# Mutations in an Antibody Fv Facing the ATP Synthase Epsilon Chain

The target is the ATP synthase epsilon chain from Acidobacteriota.

Target sequence: MNALKLEILTPEKAVLNEEVMQVELQGEYGRLGILPEHTSLIAKLDFGILEYTKADKEIKKILCGKGVLEINNNHMMVLVDSAEDPENIDVNRAEEAKKRAEERLKSKDSKIDTYRAELALKRAIQRIQFSKRK

Starting design, VH and VL: VH: QVQLVQSGAEVKKPGSSVKVSCKASGYYVDLFLINWVRQAPGQGLEWIGQIDLEDGETNYNAKFQGRVTITVDKSTTTAYMELSSLRSEDTAVYFCAGGPNIGGRVLRPYWGQGTTVTVSS VL: DIQMTQSPSSLSASVGDRVTITCKASQDISNYLAWYQQKPGKAPKFLIYYASNRAWGVPDRFSGSGSGTDFTLTISSLQPEDFATYFCQQGSSLPLTFGQGTKLEIK

Here is the predicted structure of the unmutated complex.
Amino acid sequence: MNALKLEILTPEKAVLNEEVMQVELQGEYGRLGILPEHTSLIAKLDFGILEYTKADKEIKKILCGKGVLEINNNHMMVLVDSAEDPENIDVNRAEEAKKRAEERLKSKDSKIDTYRAELALKRAIQRIQFSKRK
Amino acid sequence: QVQLVQSGAEVKKPGSSVKVSCKASGYYVDLFLINWVRQAPGQGLEWIGQIDLEDGETNYNAKFQGRVTITVDKSTTTAYMELSSLRSEDTAVYFCAGGPNIGGRVLRPYWGQGTTVTVSS
Amino acid sequence: DIQMTQSPSSLSASVGDRVTITCKASQDISNYLAWYQQKPGKAPKFLIYYASNRAWGVPDRFSGSGSGTDFTLTISSLQPEDFATYFCQQGSSLPLTFGQGTKLEIK
């Protein structure tokens, strides 16, 4: 058998549980490519696109939040704080979130958590970019 | 390769304290949320409390508030549960269980092997 | 606190039987319900998460169902290695709470 068991979980639900031929996703230090029979691994994940290749070679995309990846015995568990179908992204809400993050960063108010504002901006930009691929 | 390994069995007298350790080993275990649970002989499981290994934040079951302290040594990724003023009713197997903290939840729990604490006069 | 009530408290069955264990929550917990198997002297083993999803490596004969307050664990064809105690656990709110357990004995 030359397939990888991919499971994606969020705090709200089990998002995916399929056998796949390949997964590419966003690690904290860059993109990670996972093939069947990969050695055991635990890694931190950053916000980004997860791509998986099905047995029929169709490529599917899921927009994932931060979390961890665990691989053991050809089972890949992706534990993330969010996972959504890119086609369900609300572009207007993402543009509003971008504006709010930009205003926080522009204000230079010492009481504003610039770290959180930069993270929110990054997530908003990624959602907008992904939603415009059509 | 992730393991939660607990300290060995303890025999204690009433009125004393016990401190059980739970060492998390593996990559990125510093992101773990660790729960402490106990099981008295012939009884079900009872949640004692939890600690986030990253920031040290705790939550306790009100039943144990005032008698339990949960701490972490971040350098060794080891959680500790200390229960004071021991009574015979505290005789139980104490487990740690946990995994990566994702949105305040543990989606894939790992379990320690358990630590038997016997309180006898 | 959310009370979890399991039924039955014990059960005897033969290899090949279909076994059903129920768990009732004192308030709506949506699907935040896990099932565990525990053998004597061992830590609990994670079986079912989010009420109906099998954990990795759990045989297909185990299935879970339900939402809200009423939940069921089913073993479709009992095997000798299924002798154990089974617990449900709610993860909706703190404190985390468990059912009292169902002891499954195999004749």
């Amino acid at each position: 058998m030359n397939a990888l068991k991919l499971e994606i979980l969020t705090p709200e639900k089990a998002v995916l549980n399929e056998e796949v031929m390949q997964v590419e996703l966003q690690g904290e230090y860059g993109r990670l490519g996972i093939l069947p029979e990969h050695t055991s691994l635990i890694a931190k994940l950053d916000f980004g696109i997860l791509e998986y290749t099905k047995a029929d070679k169709e490529i599917k995309k899921i927009l994932c939040g931060k979390g961890v990846l665990e691989i053991n015995n050809n089972h890949m568990m992706v534990l993330v704080d969010s996972a959504e179908d890119p086609e369900n992204i609300d572009v207007n809400r993402a543009e509003e979130a971008k504006k709010r993050a930009e205003e926080r960063l522009k204000s230079k108010d010492s009481k504003i958590d610039t770290y959180r504002a930069e993270l929110a901006l990054k997530r908003a930009i990624q959602r907008i970019q992904f939603s415009k691929r059509k | 390769q992730v393991q939660l390994v607990q300290s060995g069995a303890e025999v204690k007298k009433p009125g004393s304290s016990v401190k059980v350790s739970c060492k998390a080993s593996g990559y990125y275990v510093d992101l773990f949320l660790i729960n402490w649970v106990r099981q008295a002989p012939g009884q079900g499981l009872e949640w004692i409390g939890q600690i986030d290994l990253e920031d040290g934040e705790t939550n306790y079951n009100a039943k144990f508030q005032g008698r339990v302290t949960i701490t972490v040594d971040k350098s060794t990724t080891t959680a500790y549960m200390e229960l004071s003023s021991l009574r015979s009713e505290d005789t139980a197997v104490y487990f740690c269980a946990g995994g990566p903290n994702i949105g305040g939840r543990v989606l894939r729990p790992y379990w320690g092997q358990g630590t038997t604490v016997t309180v006898s006069s | 606190d959310i009370q979890m009530t399991q039924s039955p408290s014990s059960l005897s069955a033969s290899v090949g039987d279909r076994v059903t264990i129920t768990c009732k929550a004192s308030q709506d917990i949506s699907n935040y319900l896990a099932w565990y198997q525990q053998k004597p002297g061992k830590a609990p083993k994670f079986l079912i998460y989010y009420a109906s999803n099998r954990a990795w490596g759990v045989p297909d004969r185990f299935s879970g169902s339900g939402s809200g307050t009423d939940f069921t664990l089913t073993i479709s064809s009992l095997q000798p290695e299924d002798f154990a105690t089974y617990f449900c656990q709610q993860g909706s709110s703190l404190p985390l709470t468990f059912g009292q357990g169902t002891k499954l004995e195999i004749k």

The structures and the effects of mutations were both computed from modelled interfaces, not measured by experiment.

## Step 1: VH Ile102→Phe and VL Tyr49→Lys

Each step mutated the parent, meaning the best design so far; residues are numbered sequentially along each chain. VH Ile102, in CDR-H3, packed on target Pro11, Gly67, Leu79, Val80 and Asp81. VL Tyr49, in the framework, hydrogen-bonded to target Glu7 and packed on Leu9.

Binding to the target after both mutations was predicted to be reduced, tentatively, so the parent stayed as it was. Phe102 lost Gly67 and Asp81 and gained Thr10, while Lys49 formed a salt bridge with Glu7 and kept Leu9. The pose also shifted. Phe's greater bulk may have suited this site less well than Ile, but the pair cannot be separated.

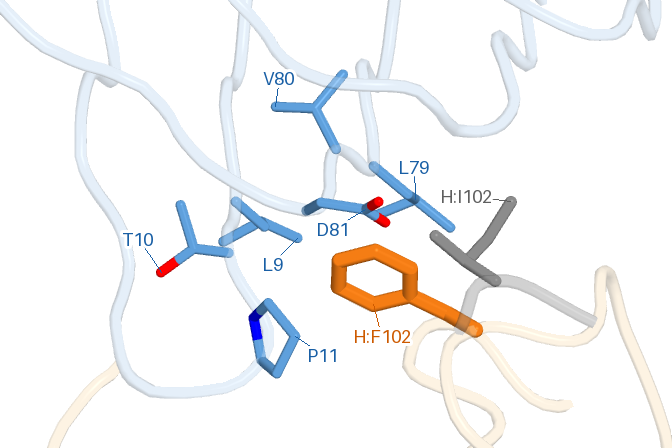
VH Ile102→Phe, old side chain gray, new one orange and target residues blue, including Pro11, Leu79 and Val80, with the old binder laid onto the new pose. Only one of the repeated predictions is pictured each time, with dashes for its possible hydrogen bonds; the discussion ignores those that don't recur across predictions.

## Step 2: VL Tyr50→Arg and VL Trp56→Leu

Both residues lie in CDR-L2. The Tyr50 side chain hydrogen-bonded to the backbone of target Thr10 and Pro11 and packed on Glu12, Lys13 and Ala14. Trp56 packed on Asn73 and His75 and hydrogen-bonded to His75.

Relative to the parent, the double mutant seemed to disfavor complex formation strongly, by prediction, and it was set aside. Arg50 kept only the bond to the Thr10 backbone, and Leu56 made just a faint contact with Asn72. The likely reason is the loss of two broad aromatic surfaces, though their shares are unknown.

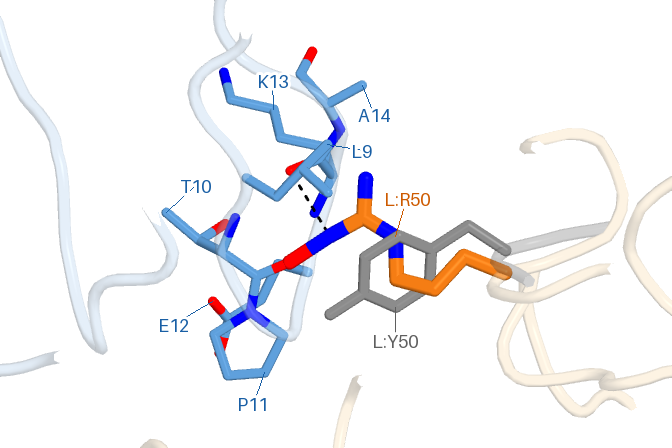
VL Tyr50→Arg near target Thr10, Pro11, Glu12, Lys13 and Ala14, with the old binder laid onto the new pose.

## Step 3: VH Tyr28→Ile and VH Arg108→Lys

Tyr28, in CDR-H1, packed on target Ile42, Ala43 and Lys44. Arg108, in CDR-H3, formed a salt bridge with target Glu70 and packed on Met77.

With both mutations made, recognition of the target was predicted to continue about unaltered, and the parent was retained. Ile28 packed on Ile42 and Val68, while Lys108 kept both of Arg's contacts. Conserved positive charge at 108 and a nonpolar side chain at 28 probably explain the small effect.

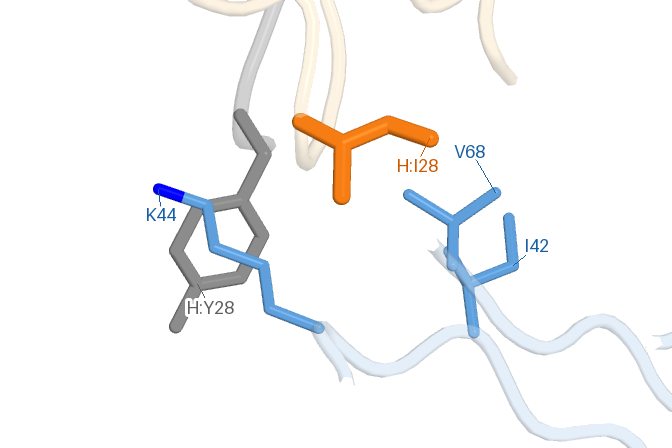
VH Tyr28→Ile beside target Ile42, Lys44 and Val68, with the old binder laid onto the new pose.

## Step 4: VH Tyr28→Asn and VH Arg108→Gly

The same two positions were mutated again, from the same parent: Tyr28 on its Ile42, Ala43 and Lys44 patch, and Arg108 with its salt bridge to Glu70 and its packing on Met77.

Binding to the target after this pair was predicted to be greatly reduced, tentatively, and the parent stood. The model gave no trustworthy placement for the variant, so its new contacts are unknown. Gly has no side chain with which to pair with Glu70 or cover Met77, and Asn is smaller and more polar than Tyr; either change could have contributed.

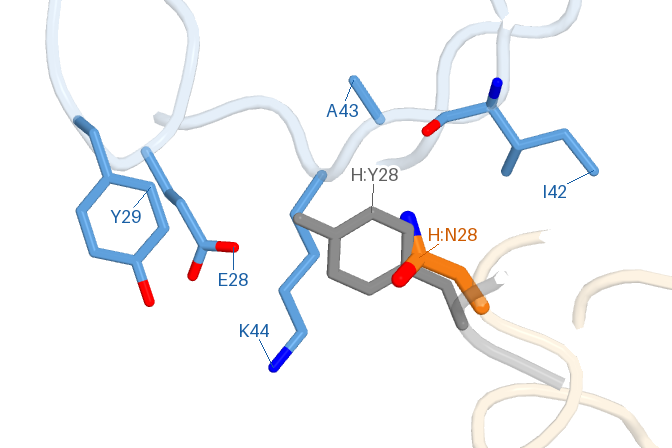
VH Tyr28→Asn near target Ile42, Ala43 and Lys44, with the variant laid onto the earlier design's pose.

## Step 5: VH Arg105→Tyr and VL Trp56→Gln

VH Arg105, in CDR-H3, packed on target Pro11. VL Trp56 packed on Asn73 and His75, with a hydrogen bond to His75.

Relative to the parent, this pair seemed to disfavor complex formation by a large margin, again by prediction, and was not kept. No reliable pose was available to show what Tyr105 or Gln56 touched. Gln lacks Trp's large aromatic surface, which may have mattered, but the Arg105 mutation could equally have been responsible.

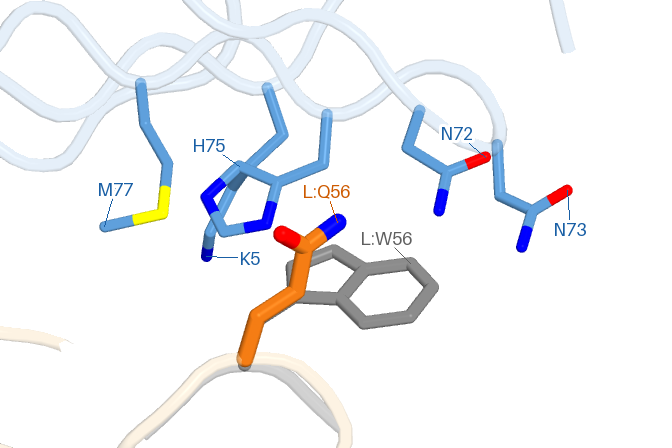
VL Trp56→Gln near target Lys5, Asn73, His75 and Met77, with the variant laid onto the earlier design's pose.

## Step 6: VH Arg105→Ser

This step changed Arg105 alone, the residue whose one steady contact was with target Pro11.

With this mutation made, recognition of the target was predicted to deteriorate sharply. The parent was unchanged. The variant's pose was again too uncertain to read. Ser is shorter than Arg and carries no charge, but a single contact with Pro11 does not explain so large a drop.

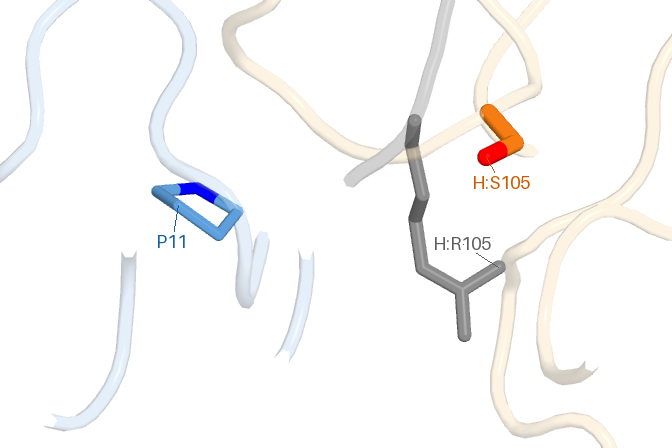
VH Arg105→Ser near target Pro11.

## Step 7: VL Leu96→Tyr

Leu96, in CDR-L3, had no steady contact with the target.

Binding to the target after this mutation was predicted to be about unchanged, tentatively, and the parent was kept. Tyr96 made no steady contact either, which fits a position that bears little on the interface.

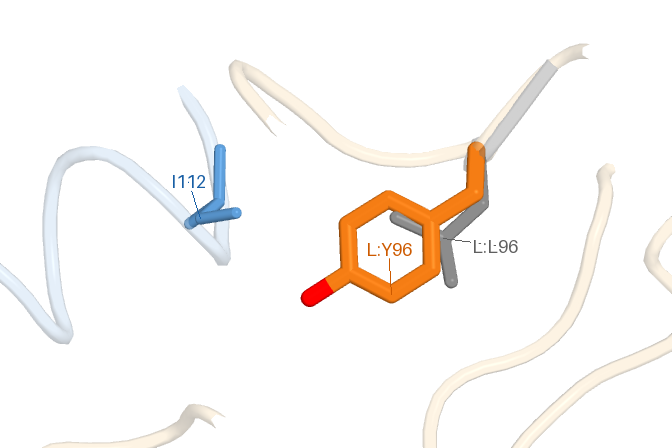
VL Leu96→Tyr with target Ile112, the old binder laid onto the new pose.

## Step 8: VH Tyr28→Leu, VH Ile102→Phe and VL Ala55→Ser

Tyr28 packed on target Ile42, Ala43 and Lys44, and Ile102 on Pro11, Gly67, Leu79, Val80 and Asp81. VL Ala55, in CDR-L2, had no steady target contact.

Relative to the parent, the triple mutant seemed to disfavor complex formation, by prediction, and was dropped. Leu28 lost Lys44. Phe102 gained Leu9 and Thr10 but again lost Gly67 and Asp81, while the neighboring VH Leu107 lost Thr10 and Leu79. Ser55 still touched nothing steadily. As in step 1, Phe's bulk is a plausible cause, but not an isolated one.

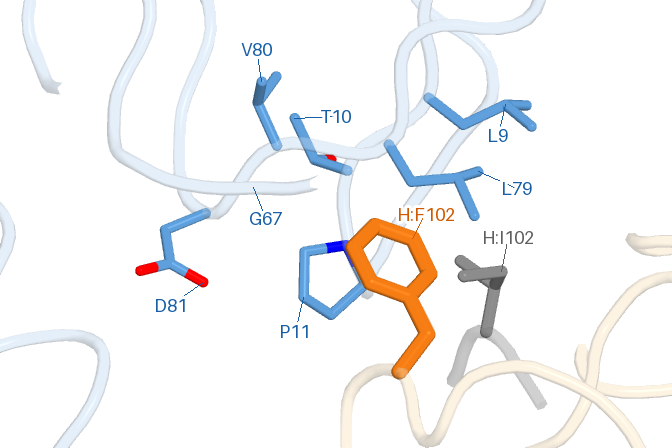
VH Ile102→Phe among target Leu9, Thr10, Pro11, Gly67, Leu79, Val80 and Asp81.

## Step 9: VL Asn53→Arg

Asn53, in CDR-L2, only grazed target Ala14.

With this mutation made, recognition of the target was predicted to deteriorate, and the parent stayed in place. Arg53 packed more fully on Ala14, and VH Glu54 gained a salt bridge with target Lys44, yet VL Tyr50 lost its bond to the Pro11 backbone. A charged side chain may be a poor match for small, nonpolar Ala14.

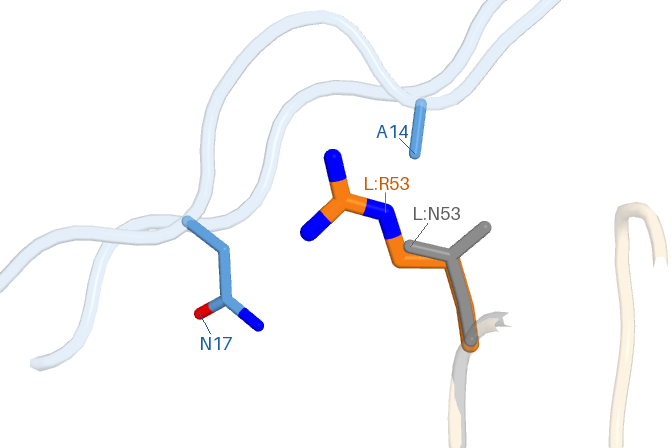
VL Asn53→Arg near target Ala14 and Asn17, with the old binder laid onto the new pose.

## Step 10: VH Tyr28→Ile, VH Val29→Ile and VH Leu107→Tyr

Tyr28 packed on target Ile42, Ala43 and Lys44; Val29, also in CDR-H1, made no steady contact. Leu107, in CDR-H3, packed on target Leu9, Thr10 and Leu79.

Binding to the target after the three mutations was predicted to be reduced, tentatively, so none was carried forward. Ile28 kept Ile42 and Lys44, Ile29 remained without steady contact, and Tyr107 lost Thr10. Tyr is larger and more polar than Leu, which may suit the Leu9 and Leu79 surface less well, but the set was never separated.

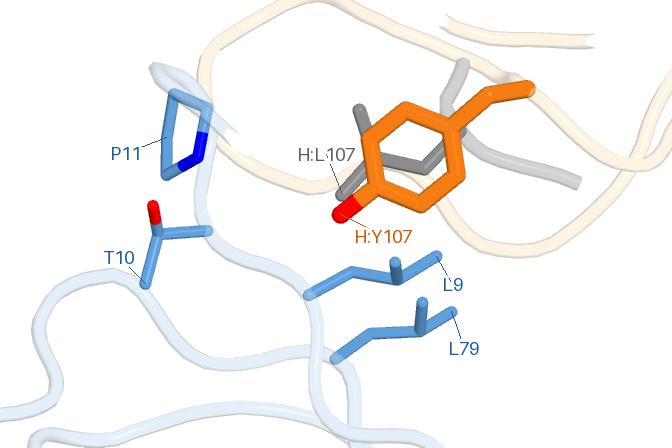
VH Leu107→Tyr near target Leu9, Thr10, Pro11 and Leu79.

## Step 11: VL Tyr49→His

Tyr49 hydrogen-bonded to target Glu7 and packed on Leu9. Here it was changed alone.

Relative to the parent, this mutation seemed to leave complex formation about unaffected, by prediction, and the parent was retained. His49 made no steady contact at all. The simplest inference is that Tyr49's contacts had contributed little.

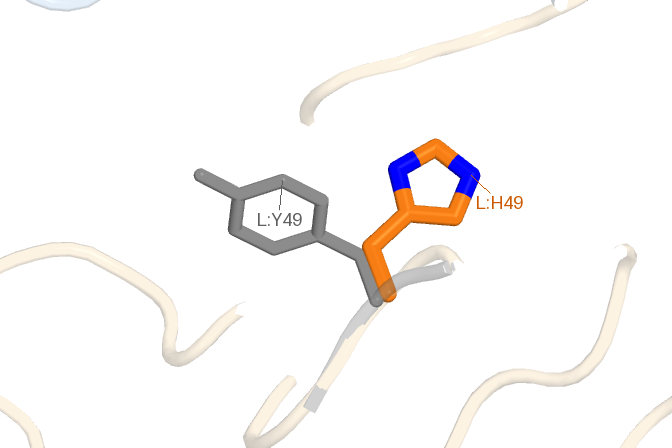
VL Tyr49→His, with the old binder laid onto the new pose and no target residue close enough to be drawn.

## Step 12: VH Tyr27→Ser, VH Leu31→Phe and VH Arg108→Tyr

Tyr27, in CDR-H1, only brushed target Ile42. Leu31, in the same loop, packed on Lys44, and Arg108 paired with Glu70 and packed on Met77.

With all three mutations made, recognition of the target was predicted to deteriorate severely, and the parent stood. No dependable pose showed the new contacts. Tyr cannot supply Arg's positive charge opposite Glu70, a possible factor, but the blame cannot be assigned.

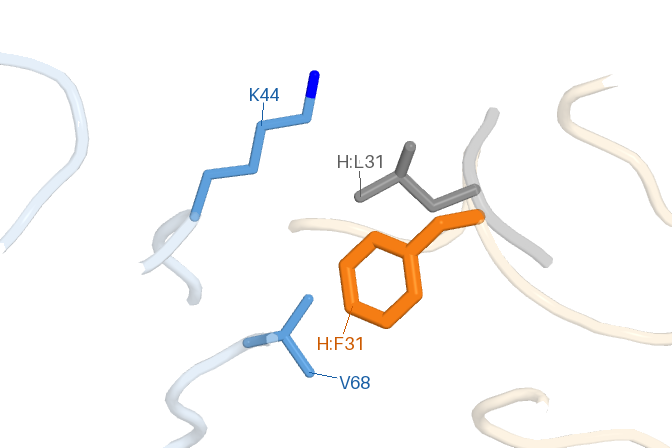
VH Leu31→Phe near target Lys44 and Val68, with the variant laid onto the earlier design's pose.

## Step 13: VL Asn53→Asp

Asn53, with its slight contact to target Ala14, was now given a negative charge.

Binding to the target after this mutation was predicted to be reduced, tentatively, and Asn was kept. Asp53 touched Ala14 as lightly as Asn had. Charge beside a nonpolar residue may again have been unfavorable, but the contacts themselves do not explain the loss.

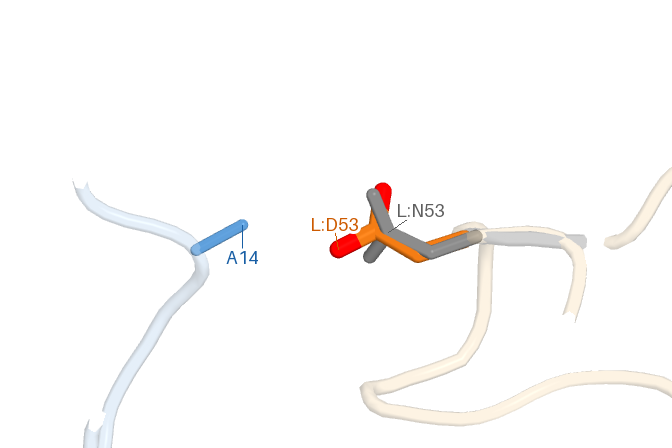
VL Asn53→Asp near target Ala14, with the old binder laid onto the new pose.

## Step 14: VH Tyr27→Asp, VL Ser93→Arg and VL Leu96→Tyr

Tyr27 brushed target Ile42, while Ser93 and Leu96, both in CDR-L3, had no steady target contact.

Relative to the parent, the three mutations together seemed to favor complex formation, by prediction, and all were carried forward. Asp27 still only brushed Ile42, and neither Arg93 nor Tyr96 gained a steady contact. The contacts do not explain the gain. Leu96→Tyr had made little difference alone, but the three were not separated here.

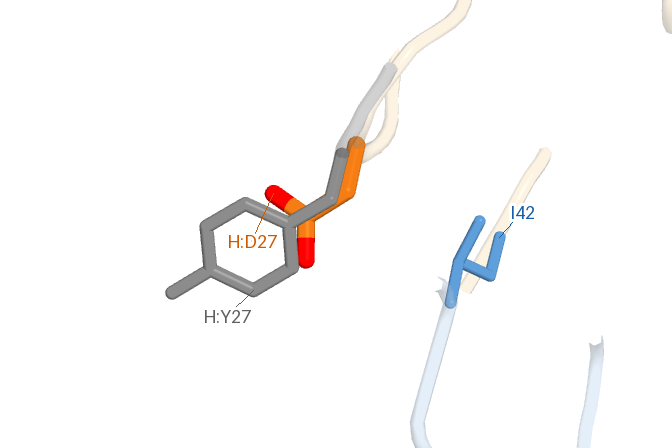
VH Tyr27→Asp near target Ile42.

## Step 15: VH Tyr28→His and VL Tyr49→Phe

In the new parent, Tyr28 packed on target Ile42, Ala43 and Lys44, and Tyr49 hydrogen-bonded to Glu7 and packed on Leu9.

With both mutations made, recognition of the target was predicted to improve, and the pair joined the parent. His28 kept all three contacts. Phe49 kept Leu9 without the bond to Glu7, and VH Arg108 lost its salt bridge with Glu70. The bond to Glu7 was apparently dispensable, but the contacts do not show why the pair did better.

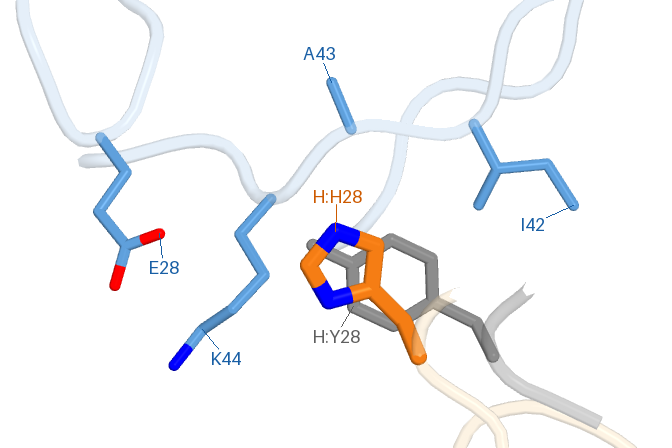
VH Tyr28→His near target Ile42, Ala43 and Lys44.

## Step 16: VH Pro100→Tyr

Pro100, in CDR-H3, packed on target Val68. It was the only residue changed.

Binding to the target after this mutation was predicted to be improved, tentatively, and Tyr100 was carried forward. It packed on both Ile42 and Val68, although His28 lost Ala43. Tyr's larger aromatic side chain probably covered more of this nonpolar patch.

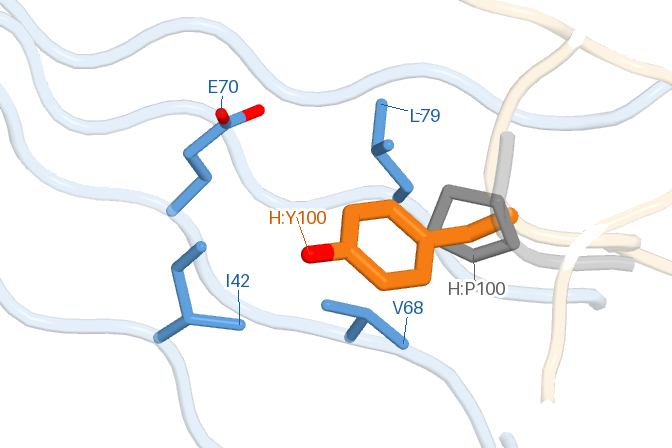
VH Pro100→Tyr near target Ile42, Val68, Glu70 and Leu79.

## The overall best design

The design from step 16 was the overall best, predicted to bind far better than the starting design. It combined VH Tyr27→Asp, Tyr28→His and Pro100→Tyr with VL Tyr49→Phe, Ser93→Arg and Leu96→Tyr.

Final design, VH and VL: VH: QVQLVQSGAEVKKPGSSVKVSCKASGDHVDLFLINWVRQAPGQGLEWIGQIDLEDGETNYNAKFQGRVTITVDKSTTTAYMELSSLRSEDTAVYFCAGGYNIGGRVLRPYWGQGTTVTVSS VL: DIQMTQSPSSLSASVGDRVTITCKASQDISNYLAWYQQKPGKAPKFLIFYASNRAWGVPDRFSGSGSGTDFTLTISSLQPEDFATYFCQQGSRLPYTFGQGTKLEIK

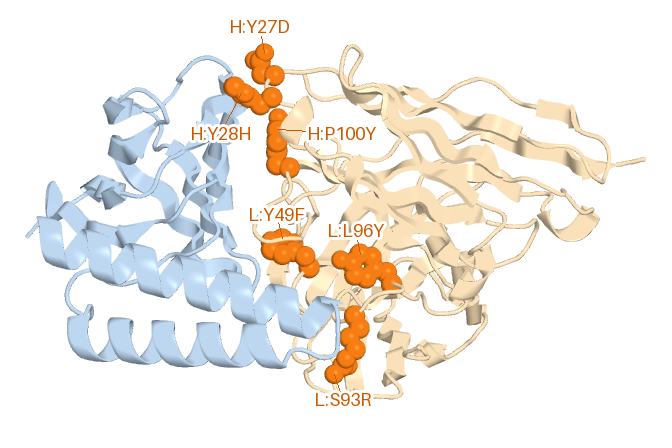
The whole final complex, target pale blue and binder pale orange, with the side chains that differ from the start as orange spheres.

## What this target wants from a binder

The predictions favor a nonpolar core in CDR-H3. VH Ile102 sat among target Pro11, Gly67, Leu79 and Val80, and both sets containing Phe there fared worse. Leu107 suited Leu9 and Leu79; Tyr was tried only within a losing set. At position 100, the clearest lesson is that a large aromatic side chain was favored over Pro beside Ile42 and Val68.

VH Arg105 is best left alone: Ser by itself was predicted to be very damaging, for reasons the contacts do not reveal. At 108, Lys was tolerated in a pair, while Gly and Tyr appeared only in sets that fared far worse. Positive charge there seems prudent, even though the final model lacked the salt bridge with Glu70.

Near Ile42 and Lys44, VH position 28 accepted His in an improved pair and Ile in a neutral one; Asn appeared only in a pair that fared far worse.

On VL, the predictions favor keeping Tyr50, which reached the backbone of Thr10 and Pro11, and Trp56, which covered His75. Replacements for both came only in pairs that fared far worse. Position 49 did not need its bond to Glu7, and Phe there packed on Leu9. At 53, neutral Asn was favored over either charge. Arg93 came in with an improved set but lay close to target Arg116, a like charge worth watching.